Editing a nanobody against a bacterial DUF6429 domain-containing protein

Target, the DUF6429 domain-containing protein: MPIDAAVLALLRLTLHDGRRAWKGFDWDIMDRLHRKGWITDPVGKAKSFAFTDEGLERSEQLLQQLFGKGDEPET

Starting nanobody, numbered sequentially along its chain: QWQLVESGGGLVQAGGSLRLSCTASGFTISDFYLGWYRQTAGNEREWVAFIFIGGTIGYADSVEGRFTISRDNAKNTVYLQMNSLKPEDTAVYYCAAIRLDYYRLRMYLYWGQGTPVTVSS

Co-folded model of the target and the binder:
């Protein structure tokens, strides 16, 4: 799985206030997600960013792909 | 069996504090992403705080500076210290643990039962 797609999915887990998420990964990765049109510009002092409409859609799809339905680990 | 059990919720006045605890059984929390979510009536669960496997911590904008997530691996427990509580913090709070299986390319998400928190004005 490409690193950028995995990070976008993980950022979806931090969704709050409609379309905001935690700005916590390396600058390189965050900048690439922005250049791909998935998140707003990560430059600045804010500790969060907003997903674009495309970013919201892709992050949800990628998260669904990572979480398999019905599979639970054995104890 | 794998379980997360939350405790520490209750009724508190605005400006007050609560400490939520979430104890895991059946697995060791040190291998998991750990977090707290909250849910109000009629809304989807919203992220509050996470501890990543590498130890990096993130908070939702509305709780940054007021809430502190921490863990105690010896007690297999994750905490949420909630200070300067506001009526808008009223919600059911859920503990979450996420395990990555890199060989199967899967993520597993576990929830607790929830602990209600009410902040009165």
């Amino acid at each position: 799985m490409p690193i950028d797609a995995a990070v976008l999915a993980l950022l979806r887990l931090t969704l709050h206030d409609g379309r905001r998420a935690w700005k916590g990964f390396d600058w390189d990765i965050m900048d690439r997600l922005h250049r791909k049109g998935w998140i707003t510009d990560p430059v600045g002092k804010a500790k969060s960013f907003a997903f674009t409409d495309e970013g919201l859609e892709r992050s949800e799809q990628l998260l669904q792909q990572l979480f398999g339905k019905g599979d639970e680990p054995e104890t | 069996q794998w379980q997360l059990v939350e405790s520490g919720g209750g009724l508190v006045q605005a400006g007050g504090s609560l400490r939520l605890s979430c104890t895991a059984s059946g697995f060791t929390i040190s291998d998991f992403y750990l977090g707290w979510y909250r849910q109000t009536a009629g809304n989807e669960r919203e992220w509050v705080a996470f501890i990543f496997i590498g130890g990096t911590i993130g908070y939702a904008d509305s709780v940054e500076g007021r809430f502190t997530i921490s863990r105690d691996n010896a007690k297999n427990t994750v905490y949420l210290q909630m200070n300067s509580l506001k009526p808008e913090d009223t919600a059911v709070y859920y503990c979450a643990a996420i395990r990555l299986d890199y060989y199967r390319l899967r993520m597993y998400l576990y929830w607790g039962q929830g602990t209600p928190v009410t902040v009165s004005s």

Every effect below comes from comparing predicted interfaces, so structures and outcomes alike are computed rather than measured.

Round 1. Problem: In the binder's CDR3, Y103 has no consistent contact with the target. Is Y103R tolerated without loss of affinity? Solution: Yes, predicted affinity is about unchanged. Arginine finds no lasting partner either, which probably explains the tie. The starting nanobody remains the reference, the best design so far and the one that receives the next edits.

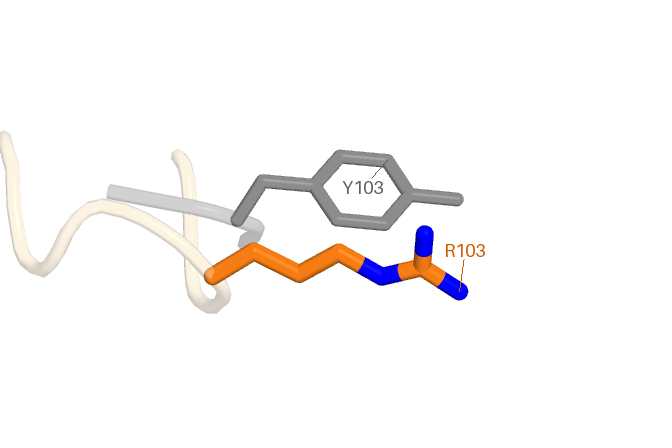
Y103R, with the old side chain gray and the new one orange; target residues, blue in close-ups, are too distant to be drawn here. Each close-up shows one of several predicted models, with close polar atoms joined by dashes; some don't hold up in repeat predictions, and the text doesn't count them.

Round 2. Problem: T56 in CDR2 rests against target W22, while L105 in CDR3 grazes target L66. True or false: T56R/L105P would outperform the reference in binding. Solution: False, the two are predicted to roughly tie. The variant cannot be placed reliably on the target, so contacts offer no explanation. Neither edit is kept.

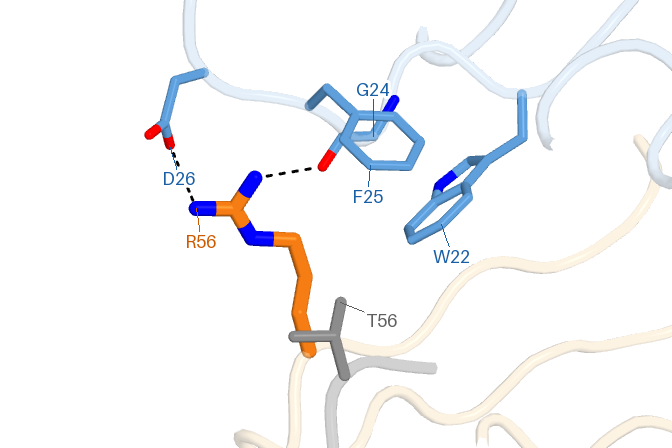
T56R, shown with target W22, G24, F25 and D26.

Round 3. Problem: Binder T56 leans on target W22, and L109 in CDR3 has no stable partner. How would T56R/L109A change engagement with the target? Solution: It strengthens predicted engagement and becomes the reference. In a shifted pose, R56 retains target W22, hydrogen-bonds to the G24 backbone and forms a salt bridge with D26. Binder A109 meets target F67, and binder Y33 gains target L10. Arginine's reach and charge plausibly suit the aspartate, while alanine may allow a closer approach, but neither edit is tested alone.

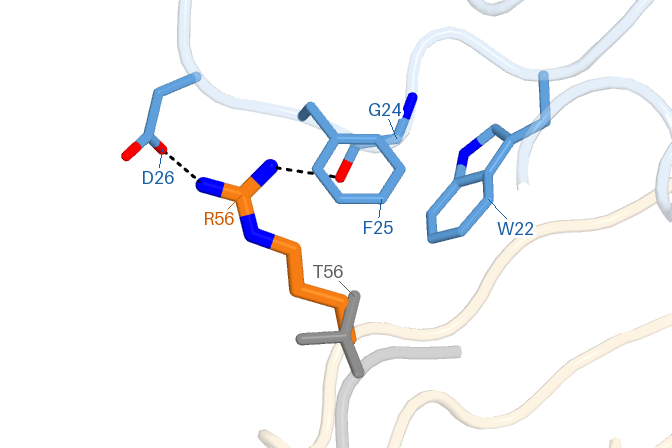
T56R beside target W22, G24, F25 and D26.

Round 4. Problem: Binder R56 engages target W22, G24 and D26, while its CDR2 neighbor I57 only brushes W22. Does R56W/I57Y leave affinity intact? Solution: No, predicted affinity drops, and the reference stands. No dependable pose emerges. Tryptophan cannot form arginine's salt bridge, a plausible cost, though the bulkier tyrosine may also contribute.

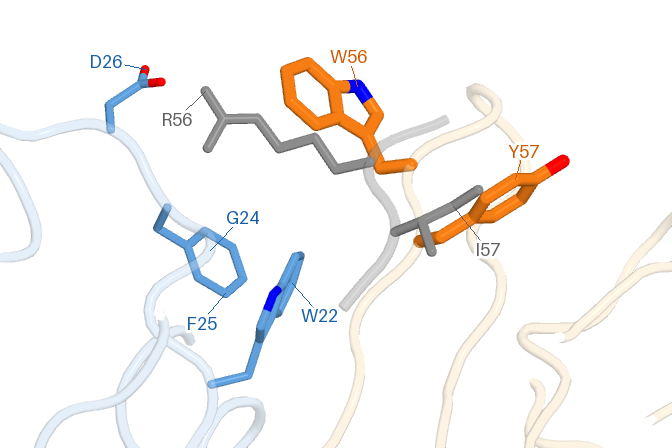
R56W/I57Y with target W22, G24, F25 and D26.

Round 5. Problem: In CDR3, L100 lies against target L10, and Y102 skims target A6. Is L100I/Y102E a good idea or a bad idea for binding? Solution: A bad idea, as predicted binding drops, and the pair is discarded. I100 still meets target L10, but E102 has no consistent contact. Glutamate may suit this nonpolar helix surface poorly, although isoleucine's different branching could matter too.

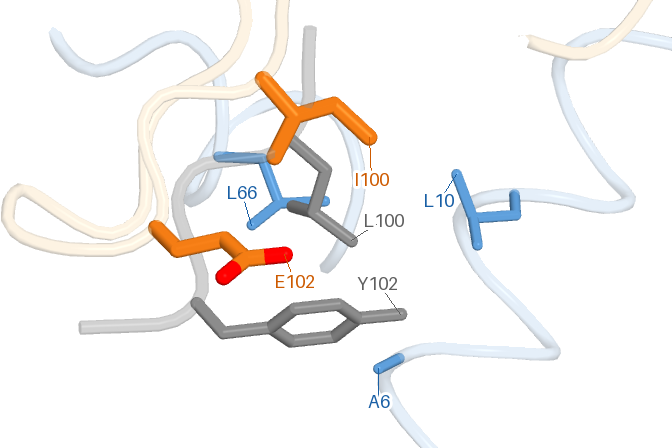
L100I/Y102E with target A6, L10 and L66.

Round 6. Problem: Binder I57 makes only glancing contact with target W22. Is I57N likely to strengthen binding? Solution: No, it is predicted to be neutral and is not kept. Asparagine touches target W22 just as lightly, suggesting that isoleucine's nonpolar surface adds little there. Binder E46 and M107 lose their packing with target H16 and L13, respectively, at no evident cost.

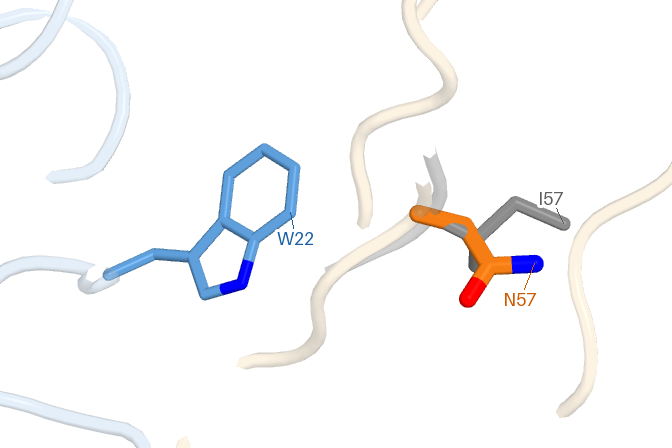
I57N beside target W22.

Round 7. Problem: In the reference, L105 of CDR3 sits against target M1. Is L105P tolerated without loss of affinity? Solution: Yes, and predicted affinity even improves, making this the new reference. Proline contacts both target M1 and L66, and binder M107 gains target A9. Its ring restricts the backbone and may hold the loop against this nonpolar patch. The same edit was part of a tie in round 2, when L109 was present, so its benefit seems to depend on context.

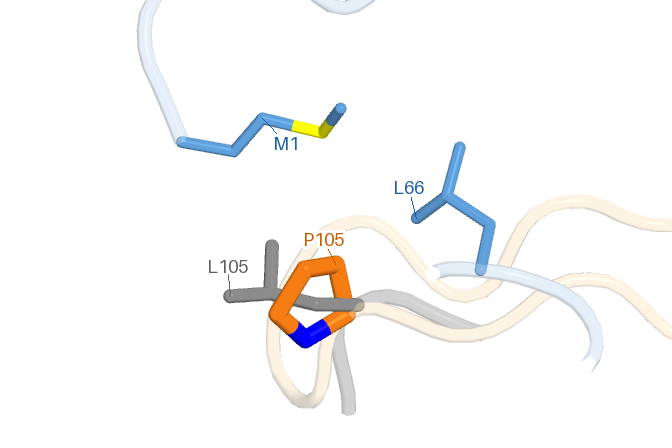
L105P with target M1 and L66.

Round 8. Problem: F52 in CDR2 nestles against target W22 and F25, and binder P105 against target M1 and L66. True or false: F52I/P105L would outperform the reference. Solution: False, it is predicted to underperform and is dropped. I52 keeps both aromatic partners, but L105 retains only target L66. Amid other rearrangements, binder Y102 loses its packing and hydrogen bond with target M1. Undoing the proline probably contributes, leaving the effect of F52I uncertain.

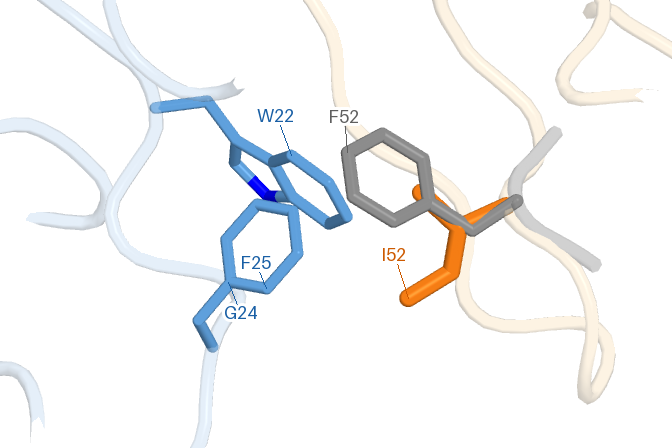
F52I with target W22, G24 and F25.

Round 9. Problem: F50 in CDR2 contacts target L13 and T14, and binder I57 grazes target W22. Binder Y102 lies against target M1 and A6, hydrogen-bonding to the M1 backbone. How would F50M/I57T/Y102R change engagement? Solution: It weakens predicted engagement, so the reference stays. M50 and T57 touch the old partners only lightly, and R102 holds none. The salt bridge to target D26 disappears, as do CDR3 contacts with target A9 and L66. Losing the tyrosine is a plausible cause, though this round cannot separate the edits.

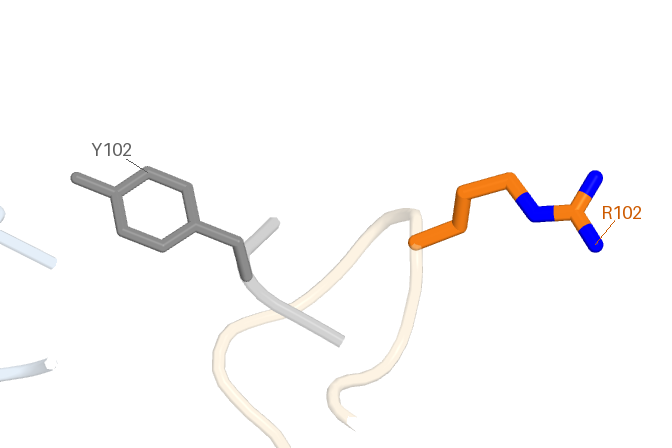
Y102R, with the old binder overlaid on the new pose and no target residue near enough to draw.

Round 10. Problem: Y33 in CDR1 rests on target L10, binder I57 skims target W22, and binder Y102 holds target M1 and A6. Does Y33I/I57T/Y102R leave affinity intact? Solution: No, predicted affinity drops sharply, and the edits are discarded. T57 still skims target W22, but I33 and R102 lack stable partners, and the salt bridge to target D26 is lost. Removing both tyrosines may leave the helix bearing target A6 and L10 poorly covered.

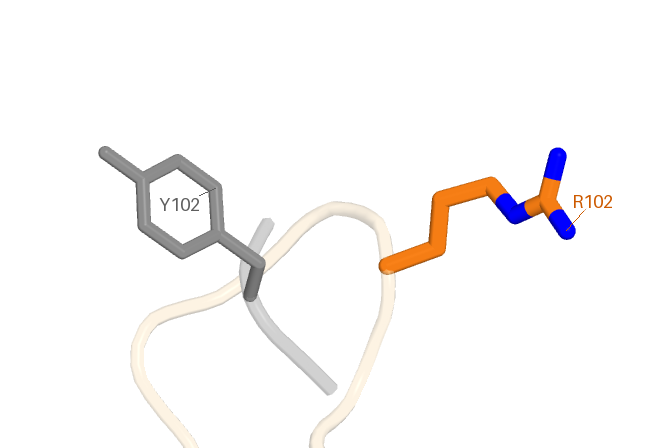
Y102R, with the old binder superimposed on the new pose and no target residue within drawing range.

Round 11. Problem: Binder Y33 touches target L10, binder R56 engages target W22, G24 and D26, and binder P105 meets target M1 and L66. Y33R/R56Y/P105G: good idea or bad idea? Solution: A bad idea; predicted binding falls steeply, and the reference holds. The pose is too uncertain to read. A charge beside leucine, a forfeited salt bridge and a more flexible loop could each contribute.

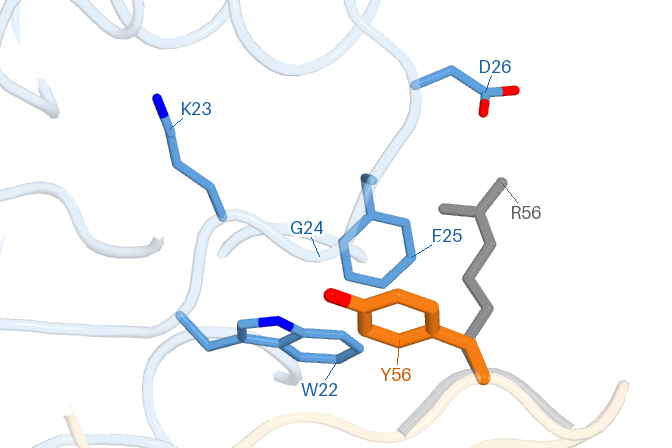
R56Y, with the variant laid onto the earlier design's pose beside target W22, K23, G24, F25 and D26.

Round 12. Problem: G58 in CDR2 scarcely reaches target W22. Binder Y102 and P105 share target M1 and also touch A6 and L66, respectively. Is G58A/Y102R/P105N likely to strengthen binding? Solution: No, it is predicted to weaken binding greatly and is rejected. The binder docks differently, with A58 on target L13 and N105 hydrogen-bonded to the target I3 backbone. R102 lies against target I3 and I29 and forms salt bridges with D26 and D28, but sits near the like-charged R32. These new contacts apparently cannot make up for the former arrangement.

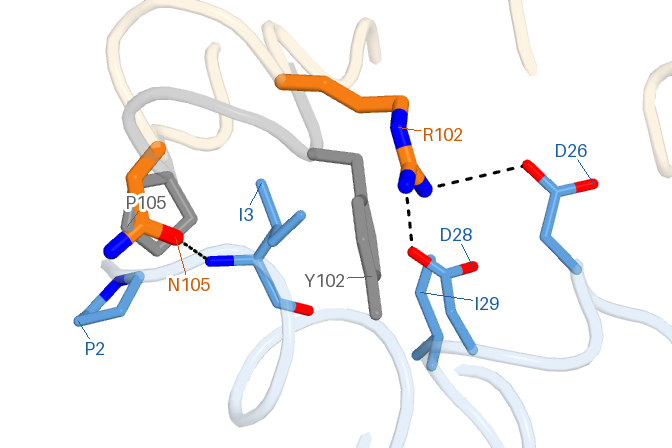
Y102R/P105N, with the old binder laid onto the new pose beside target P2, I3, D26, D28 and I29.

Round 13. Problem: Binder Y102 covers target M1 and A6 and hydrogen-bonds to the M1 backbone. Is Y102R alone tolerated without loss of affinity? Solution: No, predicted affinity falls, so tyrosine stays. Arginine makes no lasting contact, binder P105 loses target L66, and binder M107 loses target A9 and L63, though binder I98 gains target F67. This isolated edit suggests that the aromatic ring both suits the nonpolar patch and helps seat the rest of CDR3.

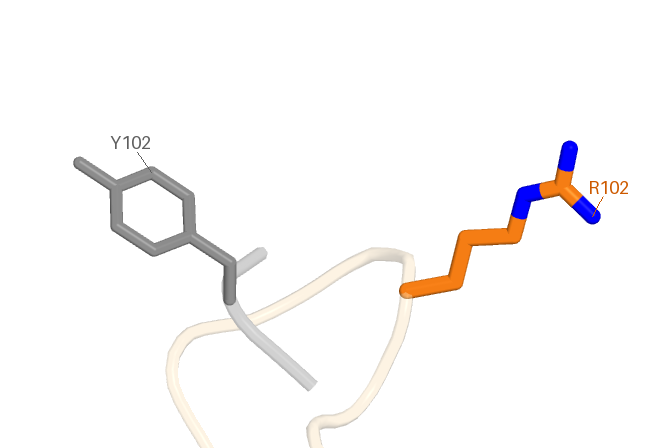
Y102R, with the old binder placed on the new pose and no target residue close enough to show.

Round 14. Problem: Binder I57 brushes target W22, binder P105 contacts target M1 and L66, and binder A109 meets target F67. True or false: I57T/P105L/A109L would outperform the reference. Solution: False, it is predicted to underperform by a wide margin and is set aside. No trustworthy pose is available. Restoring both leucines reverses edits from earlier gains and may spoil the fit of CDR3, though I57T could share responsibility.

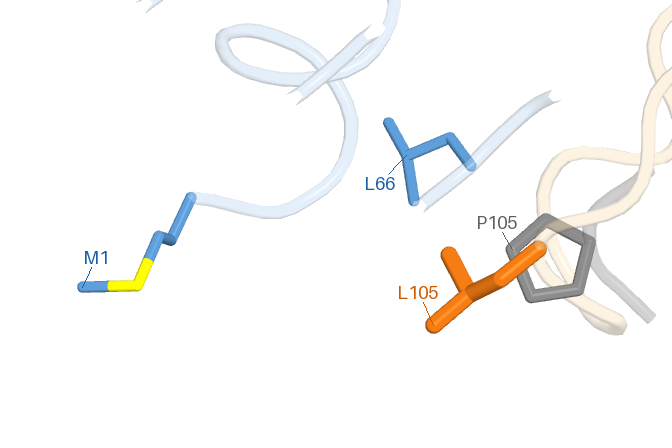
P105L with target M1 and L66.

Round 15. Problem: Binder Y33 covers target L10, binder F52 covers target W22 and F25, and binder Y102 covers target M1 and A6. How would Y33K/F52I/Y102V change engagement? Solution: It greatly weakens predicted engagement, leaving the reference unchanged. The new contacts cannot be assigned with confidence. Replacing three aromatic rings with charged or smaller side chains probably removes too much nonpolar packing.

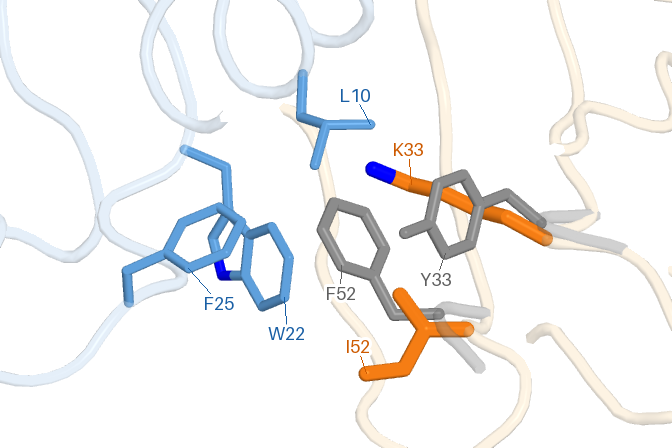
F52I/Y33K, with the variant laid onto the earlier design's pose beside target L10, W22 and F25.

Round 16. Problem: Binder I57 lies at the fringe of target W22, while binder Y102 holds target M1 and A6. Does I57T/Y102R leave affinity intact? Solution: No, predicted affinity drops heavily, and neither edit is kept. R102 again has no stable partner, and CDR3 loses contacts with target A9, L13 and L66. The loss exceeds that of Y102R alone, suggesting that threonine adds a cost here, although its equally faint contact with target W22 does not explain why.

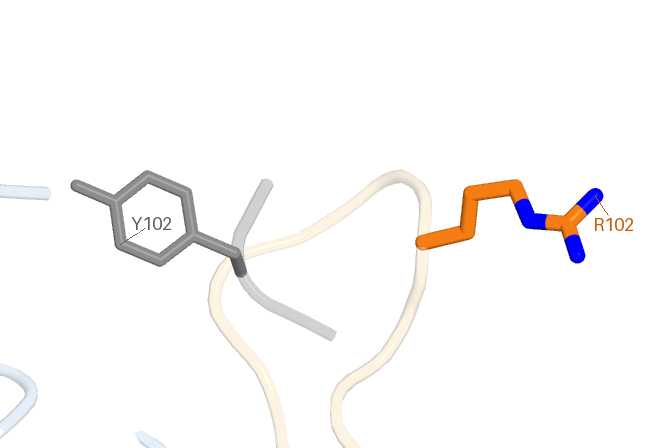
Y102R, with the old binder aligned to the new pose and the target too distant to draw.

Round 17. Problem: Binder I57 grazes target W22, and binder P105 spans target M1 and L66. I57T/P105L: good idea or bad idea for binding? Solution: A bad idea; modelled binding is far weaker, and the reference remains. T57 still grazes target W22, L105 keeps only target M1, and binder Y102 loses its hydrogen bond to that residue's backbone. As in round 8, proline appears to help position the nearby tyrosine.

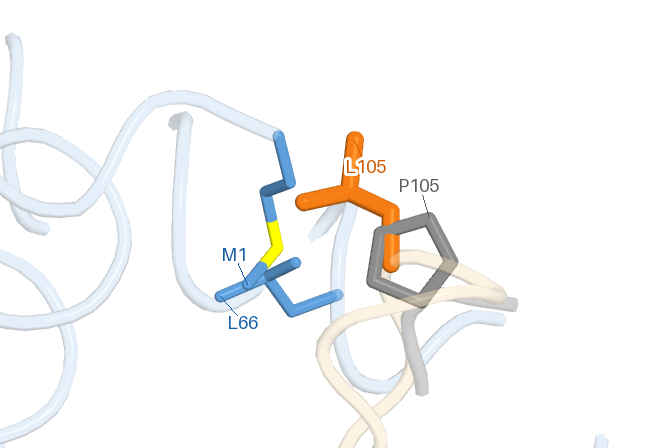
P105L beside target M1 and L66.

Round 18. Problem: I29 in the binder's CDR1 has no consistent target contact, binder F50 rests on target L13 and T14, and binder I57 skims target W22. Is I29V/F50M/I57T likely to strengthen binding? Solution: Yes, predicted binding improves, and all three edits enter the reference. V29 has no stable partner, M50 and T57 only brush the old ones, and binder L100 gains target M1. A subtle reseating is possible, but the contacts do not really explain the gain. F50M and I57T also appeared in weaker variants, and no single edit can be credited.

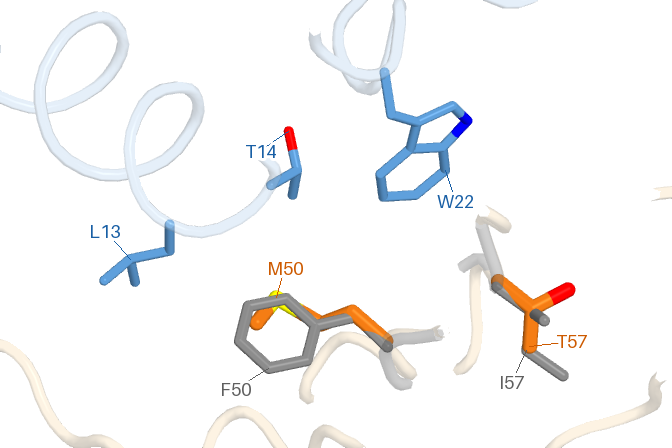
F50M/I57T with target L13, T14 and W22.

Round 19. Problem: Binder Y33 contacts target L10, binder F52 contacts target W22 and F25, and Y108 in CDR3 just reaches target F67. Is Y33W/F52H/Y108D tolerated without loss of affinity? Solution: No, predicted affinity declines, and the edits are dropped. W33 reaches both target L10 and F25, but H52 keeps only W22, and D108 has no lasting contact. Binder L100 and M107 also lose target M1 and A9, respectively. The more polar histidine and aspartate may be poor matches for these aromatic surfaces.

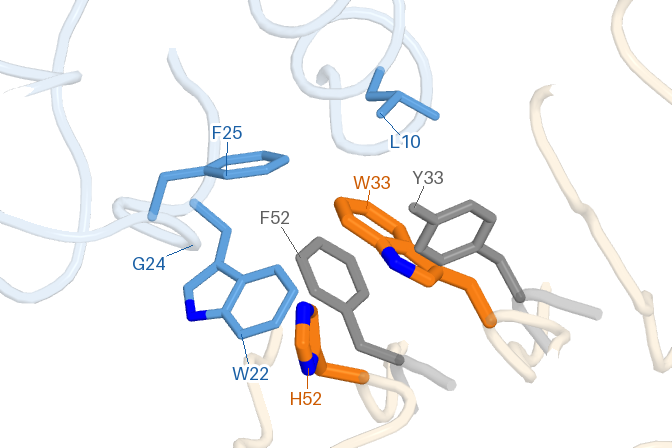
F52H/Y33W with target L10, W22, G24 and F25.

The best design overall comes from round 18 and carries I29V/F50M/T56R/I57T/L105P/L109A. It is predicted to bind far better than the starting nanobody, with moderate confidence in the modelled interface.

Final nanobody: QWQLVESGGGLVQAGGSLRLSCTASGFTVSDFYLGWYRQTAGNEREWVAMIFIGGRTGYADSVEGRFTISRDNAKNTVYLQMNSLKPEDTAVYYCAAIRLDYYRPRMYAYWGQGTPVTVSS

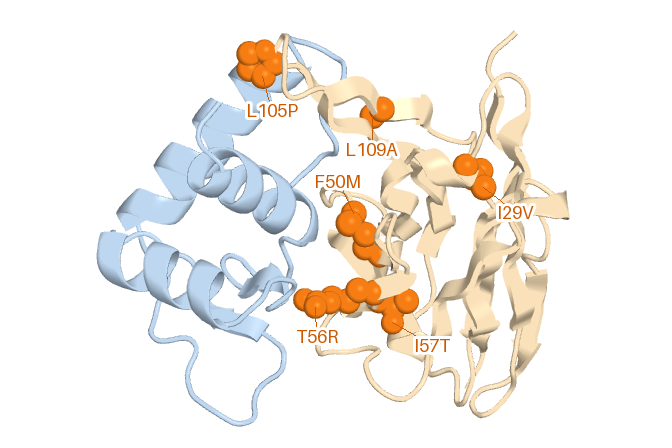
The whole final complex, with the target pale blue, the binder pale orange and side chains that differ from the start as orange spheres.

The predictions favor a binder that covers the target's nonpolar helix surfaces and nearby M1 with CDR3. That means tyrosine at 102, proline at 105 and, on less direct evidence, a small alanine at 109. Binder I98 and L100 add hydrophobic packing, M107 reaches across target A9, L10, L13, L63, L66 and F67, and Y33 in CDR1 adds a ring against target L10.

In CDR2, the favored designs have an aromatic F52 against target W22 and F25, and a long, positive R56 reaching target G24 and D26, though neither position was edited alone. Binder positions 50 and 57 end up touching only lightly, and their preferences appear to depend on context. The unedited framework also carries the modelled interface: binder W47 lies against target L13, T14, H16 and W22, binder Y37 hydrogen-bonds to the target L13 backbone, and binder D61 and E64 pair with target R20 and K47.

The predictions disfavor arginine at binder position 102, along with combinations that remove P105 or R56 or trade the rings at 33, 52 and 102 for smaller or charged side chains.